# Design review: a minibinder against the toxin RelE

## The starting interface

The target was RelE, the toxin of a bacterial addiction module.

Target sequence: MRVFKNKWFARWARLEDVTDSALLQTAAEIVAGQVEADLGGCLFKKRLAREGSGKRSGYRVLIGYKKPKAERIVFLYAFAKNVRANISDKEVEALSLVAEAFVAATDAQVSLLLKEGSIVEVQHHE

Starting 63-residue minibinder: DKKIKKQLKSLEKEAEKLAKKGSPIAKKMAKLIKNVIKNIQPGKKELVPIFKFLLPILKVLNQ

Folding the sequences together gives this model.
């Protein structure tokens, strides 16, 4: 299974010091069925533990993934729970459409997204 | 609020171009943006950047 993050998520993860190792662990948990919410079709909400002193609530990440046998997962959006309580229905709808498109994409289309820079592959060591 | 509506109309046009290629997902995205424009409320700024980072992905996947 291949794990991806979009450009916005990659910047967010860098700013919040969320490592690729943490994202790989999160992806494994999602495949095992450990999600906070199934938001419809191919979009899921998952709690991600927050590192750092002084922060008491975790993050929520929005992931595109297709059960049962996921060949790829994409991290699309994230927020800190202490900054906003939840995501709006319109935000969910927009993210769900992209999640559906991504999980249905061909390997050639995924390669184009990587080349164009819209997504980055999550790396095992980095 | 007028600036946000202008940005959303530009994003709607971009989504409609993708929908003309026959993608059902792009059609749904264009309809969603249209609905947001009709029902825009002050303070709903978060949708603009979300559409901005999602539409390039749909553009590639619509090929």
């Amino acid at each position: 299974m291949r794990v991806f993050k979009n450009k916005w998520f990659a910047r967010w993860a860098r700013l919040e010091d969320v490592t690729d190792s943490a994202l790989l662990q999160t992806a494994a948990e999602i495949v095992a069925g450990q999600v906070e919410a199934d938001l419809g079709g191919c979009l899921f909400k998952k709690r991600l533990a927050r590192e750092g002193s002084g922060k008491r609530s975790g993050y929520r990440v929005l992931i595109g993934y297709k059960k049962p046998k996921a060949e790829r997962i994409v991290f699309l959006y994230a927020f800190a729970k202490n900054v906003r309580a939840n995501i709006s229905d319109k935000e969910v709808e927009a993210l769900s459409l992209v999640a559906e498109a991504f999980v249905a994409a061909t390997d050639a289309q995924v390669s184009l997204l990587l080349k164009e820079g819209s997504i980055v592959e999550v790396q095992h060591h980095e | 609020d007028k600036k946000i509506k202008k940005q959303l109309k530009s994003l709607e046009k971009e989504a409609e171009k993708l929908a003309k290629k026959g993608s059902p997902i792009a059609k749904k995205m264009a309809k969603l943006i249209k609905n947001v424009i009709k029902n825009i409320q002050p303070g709903k700024k978060e949708l603009v950047p979300i559409f901005k980072f999602l539409l390039p992905i749909l553009k590639v996947l619509n090929q």

Every structure here was predicted, and every binding outcome was computed from those structures rather than measured.

The binder met RelE with its second and third helices. Helix 2 ran along the target helix spanning Lys90 to Ala101, using binder Ile25, Lys28, Met29, Leu32, Asn35 and Val36. Helix 3 laid a hydrophobic stripe, from binder Leu47 to Leu61, against the same helix, also reaching target Trp8, Tyr77, Gln109, Leu112 and Leu113.

## Helix 3 and the C-terminus

L54F enlarged a binder leucine that rested against target Ala94, Leu95 and Val98. According to the structural model, binding was essentially unaffected, and the starting design remained the current lead. The ring kept target Leu95 and Val98 and reached Leu76, but binder Phe53 lost target Tyr77 and Leu95, so gains and losses may have cancelled.

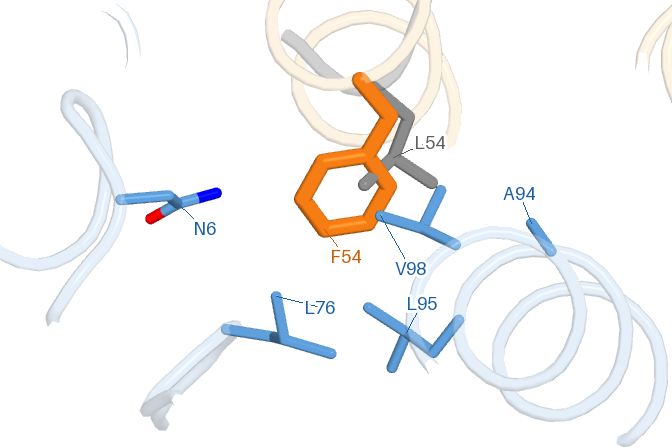
L54F, with the old side chain in gray, the new one in orange and target residues, including Leu76, Leu95 and Val98, in blue. Throughout, dashed lines are the polar contacts of just the one model drawn; a bond that most other predictions lack is treated as absent in the text.

Q63Y replaced the binder's last residue, a loop glutamine that only grazed target Gln109. Grafting it onto the current lead left the predicted grip about the same. The tyrosine found no lasting partner, probably lying too far out to matter.

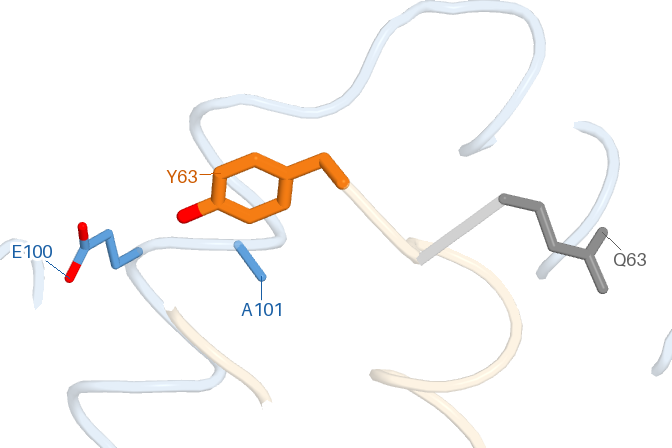
Q63Y near target Glu100 and Ala101, with the old binder superimposed on the new pose.

F53K put a lysine where a binder phenylalanine had nestled against target Trp8, Tyr77 and Leu95. The variant showed greatly reduced predicted binding. Of those partners, the lysine retained only Trp8. A flexible, charged chain was probably a poor substitute for a ring on this largely nonpolar patch.

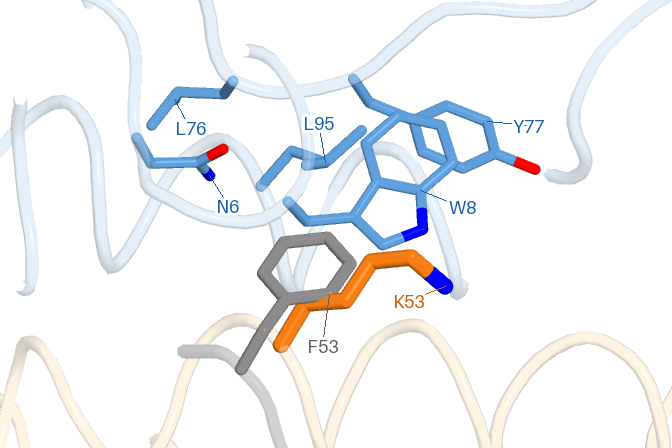
F53K with target Trp8, Tyr77 and Leu95.

V60W added bulk at a binder valine touching target Leu112 and Leu113. Against the target, this form was predicted to perform on a par with the current lead. The tryptophan lay against target Gln109 and Leu112, with a backbone hydrogen bond to the former, but gave up Leu113, apparently an even trade.

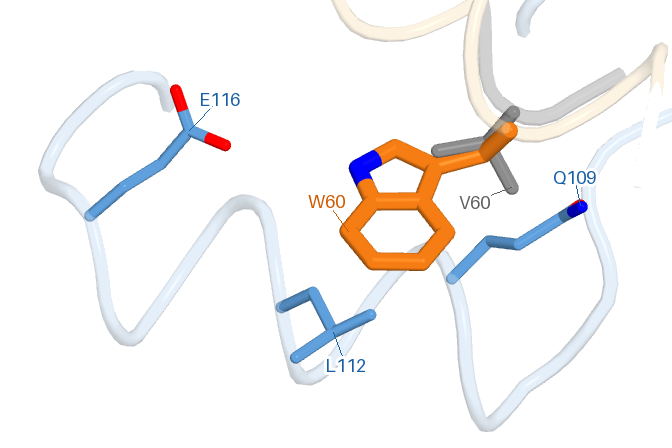
V60W near target Gln109, Leu112 and Glu116, with the old binder superimposed on the new pose.

L61Q made a polar residue of the binder leucine that contacted target Ala101, Phe102, Gln109 and Leu113 and formed a backbone hydrogen bond to Gln109. The variant was predicted to gain a great deal of affinity and became the current lead. The glutamine hydrogen-bonded to the backbone of target Ala101. Packing shifted elsewhere too: binder Pro49, Ile50 and Phe53 gained target Trp8, Ala94 and Val98, respectively, while binder Met29 drew away and Ile50 left target Tyr77. The directional bond may have helped helix 3 settle into a better seat.

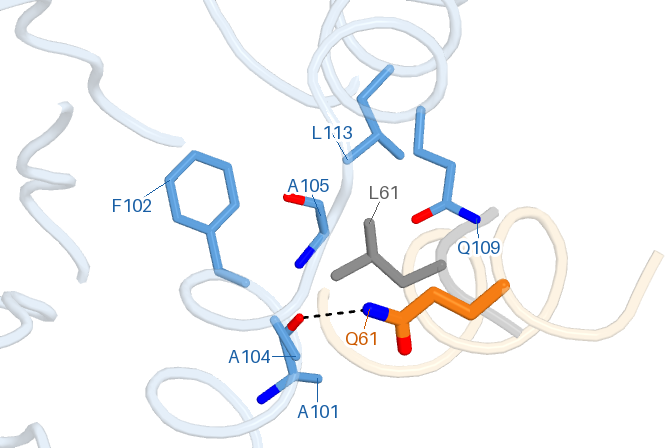
L61Q with target Ala101, Phe102, Gln109 and Leu113.

## Along the target helix from Lys90 to Glu100

L32E, made on the L61Q background, placed an acid on binder helix 2 where leucine had touched target Glu93 and Ala94. It was a large loss for predicted binding. The glutamate sat against target Leu97, close to the like charge of Glu100, and binder Asn35, Val36 and Leu47 all lost target Lys90. Repulsion from this acidic face probably displaced the binder.

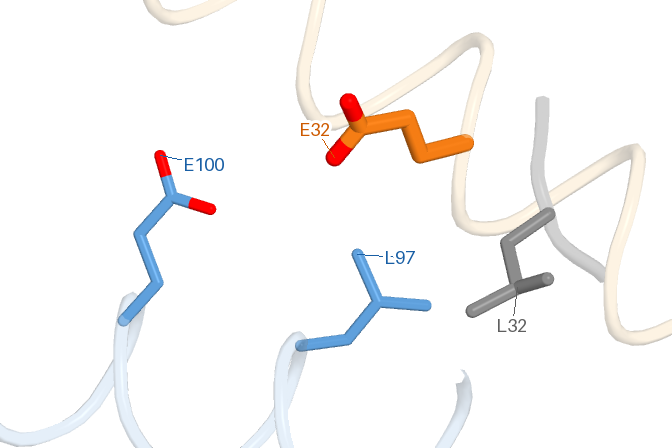
L32E near target Leu97 and Glu100, with the old binder superimposed on the new pose.

K44M removed the charge from a lysine early in binder helix 3 that had no stable target partner. In the structural model, binding was about the same. The methionine also stayed clear of RelE, and a new contact between binder Gln41 and target Lys90 apparently added little.

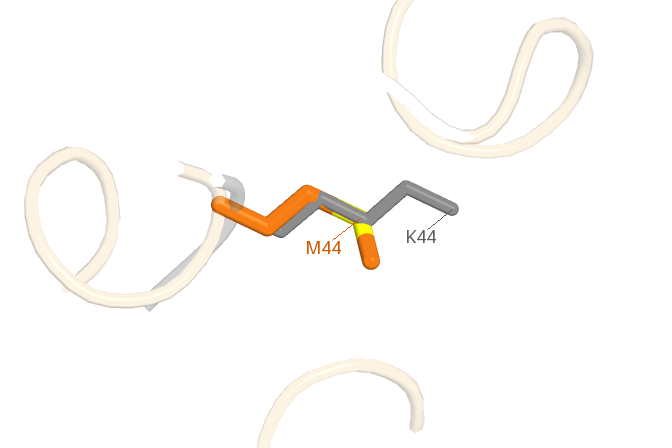
K44M, with no target residue near enough to be drawn.

L54M changed the binder leucine that by now lay on target Leu97 and Val98. Adding it to the current lead loosened the predicted grip. The methionine touched the same residues, so the contacts did not explain the drop. Since phenylalanine had been tolerated in the starting design, methionine's greater flexibility was one possible cost.

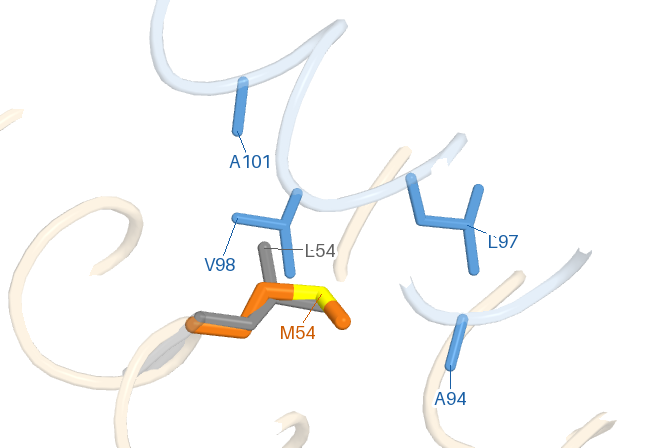
L54M with target Ala94, Leu97, Val98 and Ala101.

L47Q introduced an amide where a binder leucine had leaned on target Lys90 and Glu91. The variant showed much weaker computed binding. The glutamine hydrogen-bonded to target Arg84 and made a backbone hydrogen bond to Tyr77, while binder Asn35 lost its bond to target Lys90. The leucine had probably steadied the pose by covering the nonpolar stems of its charged partners, a role the new bonds did not replace.

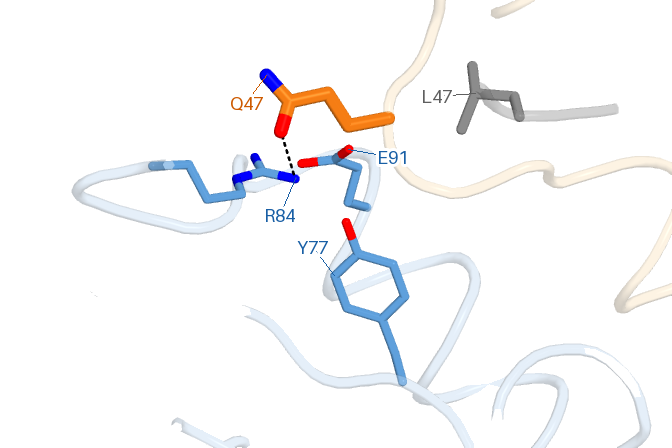
L47Q near target Tyr77, Arg84 and Glu91, with the old binder superimposed on the new pose.

K28R exchanged one basic residue for another on binder helix 2, where the lysine lay across target Leu97. This form performed about as well as the current lead in the prediction. The arginine kept that contact and added a salt bridge to target Glu100, perhaps too exposed to water to contribute much.

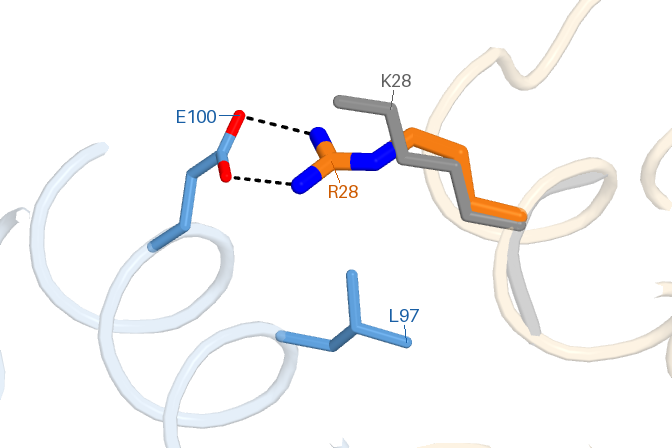
K28R with target Leu97 and Glu100.

## The patch around target Leu113

P56K replaced a proline within binder helix 3 that only brushed target Leu113, Glu116 and Ser118. The variant was predicted to gain affinity, making L61Q+P56K the current lead. The lysine formed a salt bridge with target Glu116, although binder Ile50 lost target Glu91 and binder Ile57 lost target Leu113. Both the charge pair and the removal of a helix-straining proline could have helped, and this variant did not separate them.

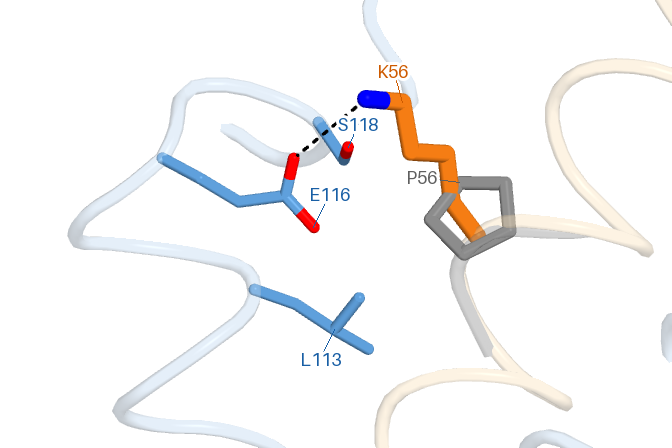
P56K with target Leu113, Glu116 and Ser118.

I57V shortened a binder isoleucine in contact with target Ala101 and Phe102. The mutation was computed to be binding-neutral. The valine kept target Ala101 and exchanged Phe102 for Leu113, which probably preserved a similar amount of nonpolar packing.

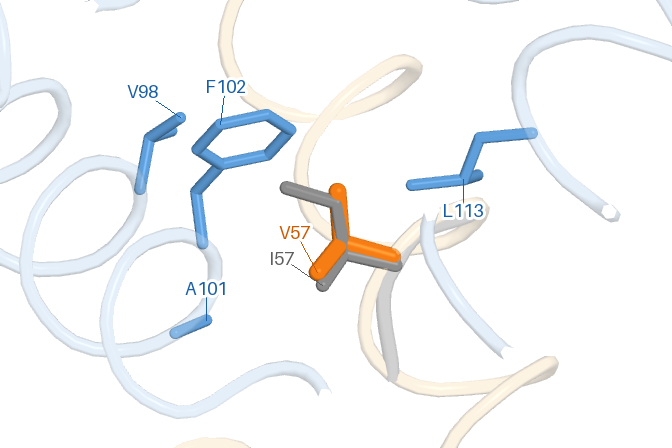
I57V with target Ala101, Phe102 and Leu113.

V60I lengthened the binder valine that sat against target Gln109, Leu112 and Leu113. According to the model, binding was effectively unaltered. The isoleucine held the same partners, and binder Ile57 regained target Leu113. Together with the earlier tryptophan, this suggested a roomy site that did not reward extra bulk.

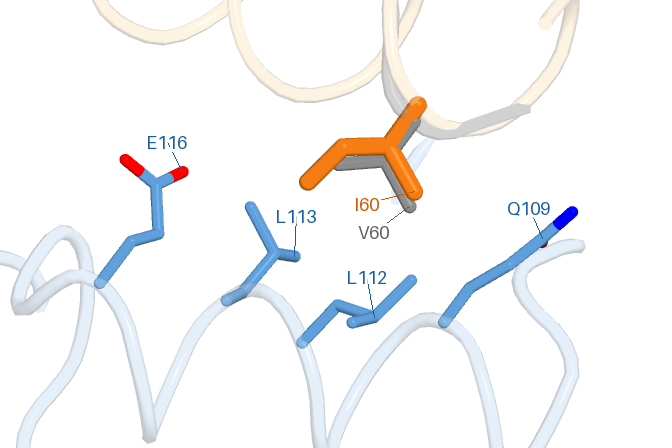
V60I with target Gln109, Leu112 and Leu113.

## Helix 2 and the near end of helix 3

L32S put a small, uncharged polar residue in place of the binder leucine on target Glu93 and Ala94. Grafted onto the current lead, it left the predicted grip roughly unchanged. The serine hydrogen-bonded to target Glu93, while binder Asn35 lost its bond to target Lys90. This suggested that glutamate had suffered here more from its charge than from the loss of leucine.

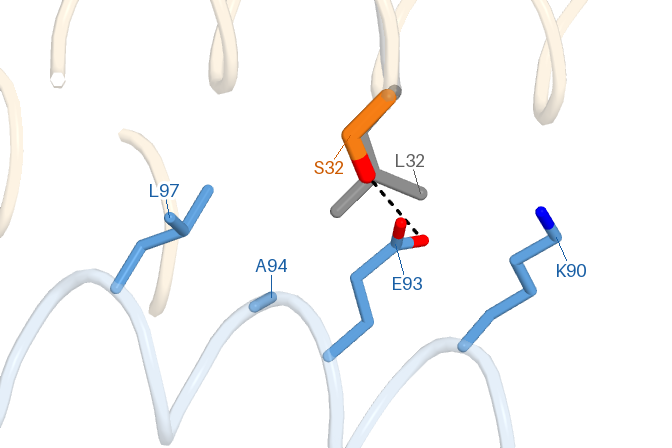
L32S with target Lys90, Glu93 and Ala94.

E46D shortened a binder acid lying near the like charge of target Glu91. The variant showed much the same predicted binding. The aspartate touched and hydrogen-bonded to target Tyr77 but remained close to Glu91, so any repulsion probably persisted.

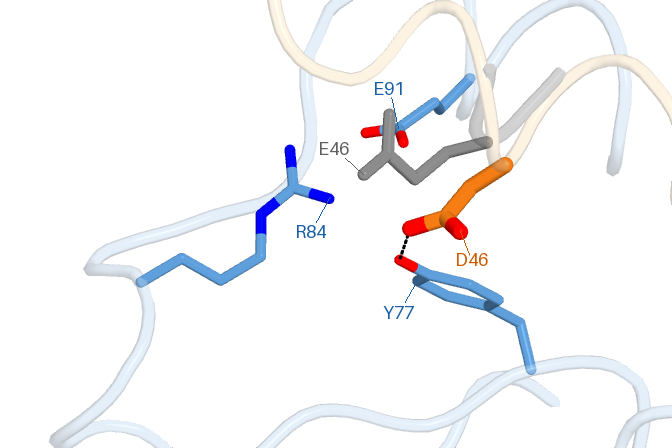
E46D with target Tyr77, Arg84 and Glu91.

I25F set a ring where a binder isoleucine had fitted against target Leu97, Glu100 and Ala101. This form was predicted to perform worse than the current lead. The phenylalanine kept target Glu100 and Ala101 and reached Ala104, but let go of Leu97. The compact, branched chain probably matched this helical surface better.

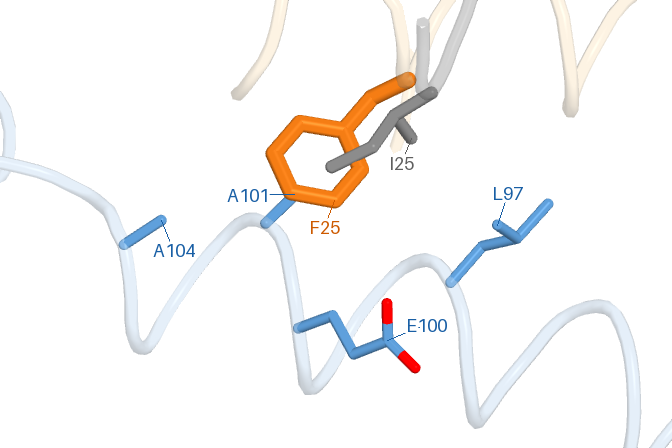
I25F with target Leu97, Glu100, Ala101 and Ala104.

M29F replaced a binder methionine that by now only skimmed target Leu97. The variant was expected to keep the affinity of the current lead. The ring made the same glancing contact, consistent with a marginal position.

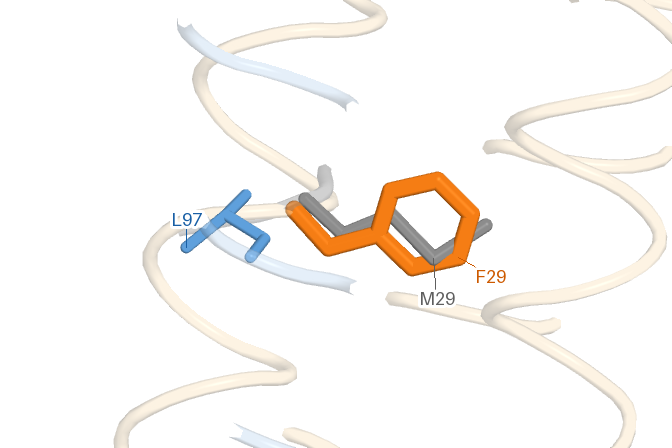
M29F with target Leu97.

F51R swapped the binder phenylalanine covering target Ala94 for an arginine. It was a heavy loss for modelled binding. The arginine found no stable target partner, and helix 2 made different contacts, with binder Ile25 losing target Leu97, Glu100 and Ala101. The ring may have supported the arrangement of the binder's helices as well as touching RelE.

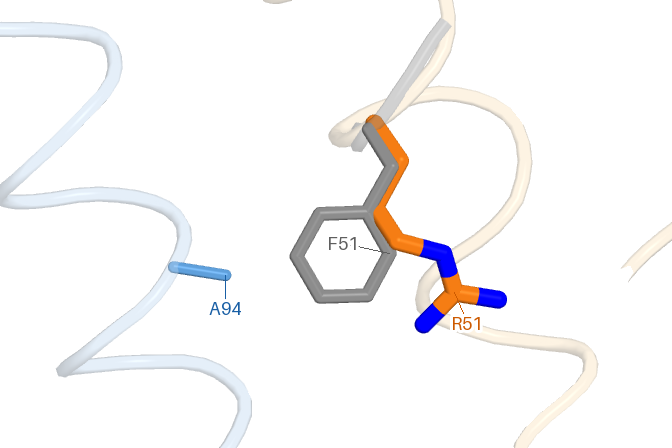
F51R with target Ala94.

## The whole interface

The best design was L61Q+P56K, which had a confidently modelled interface and was predicted to bind far better than the start. No other mutation was carried forward.

Final sequence: DKKIKKQLKSLEKEAEKLAKKGSPIAKKMAKLIKNVIKNIQPGKKELVPIFKFLLKILKVQNQ

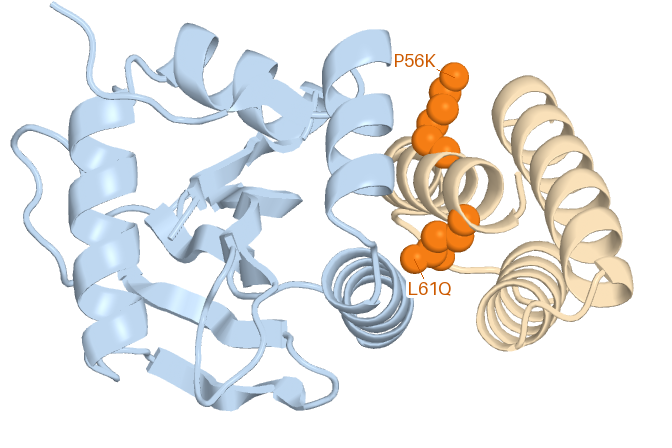
The final complex, with RelE in pale blue, the binder in pale orange and the L61Q+P56K side chains as orange spheres.

The predictions favored a nonpolar core along the target helix from Lys90 to Ala101, carried by binder Ile25, Leu47, Phe51, Phe53 and Leu54. They preferred branched aliphatic chains at binder positions 25 and 47, aromatic rings at 51 and 53, and leucine or phenylalanine at 54. Beside that core, they rewarded a glutamine at 61 able to reach the backbone of target Ala101, and a lysine in place of proline at 56, facing target Glu116. Binder positions 28, 29, 44, 46, 57, 60 and 63 accepted the substitutions tried without clear benefit, as did 32 with serine.

The predictions most strongly disfavored a positive charge at binder position 51 or 53, glutamine at 47, and an acid at 32 near the target's glutamates. Phenylalanine at 25 and methionine at 54 carried smaller but clear costs. A new hydrogen bond or salt bridge was not enough by itself, and accompanied a predicted gain only where the nonpolar core stayed seated.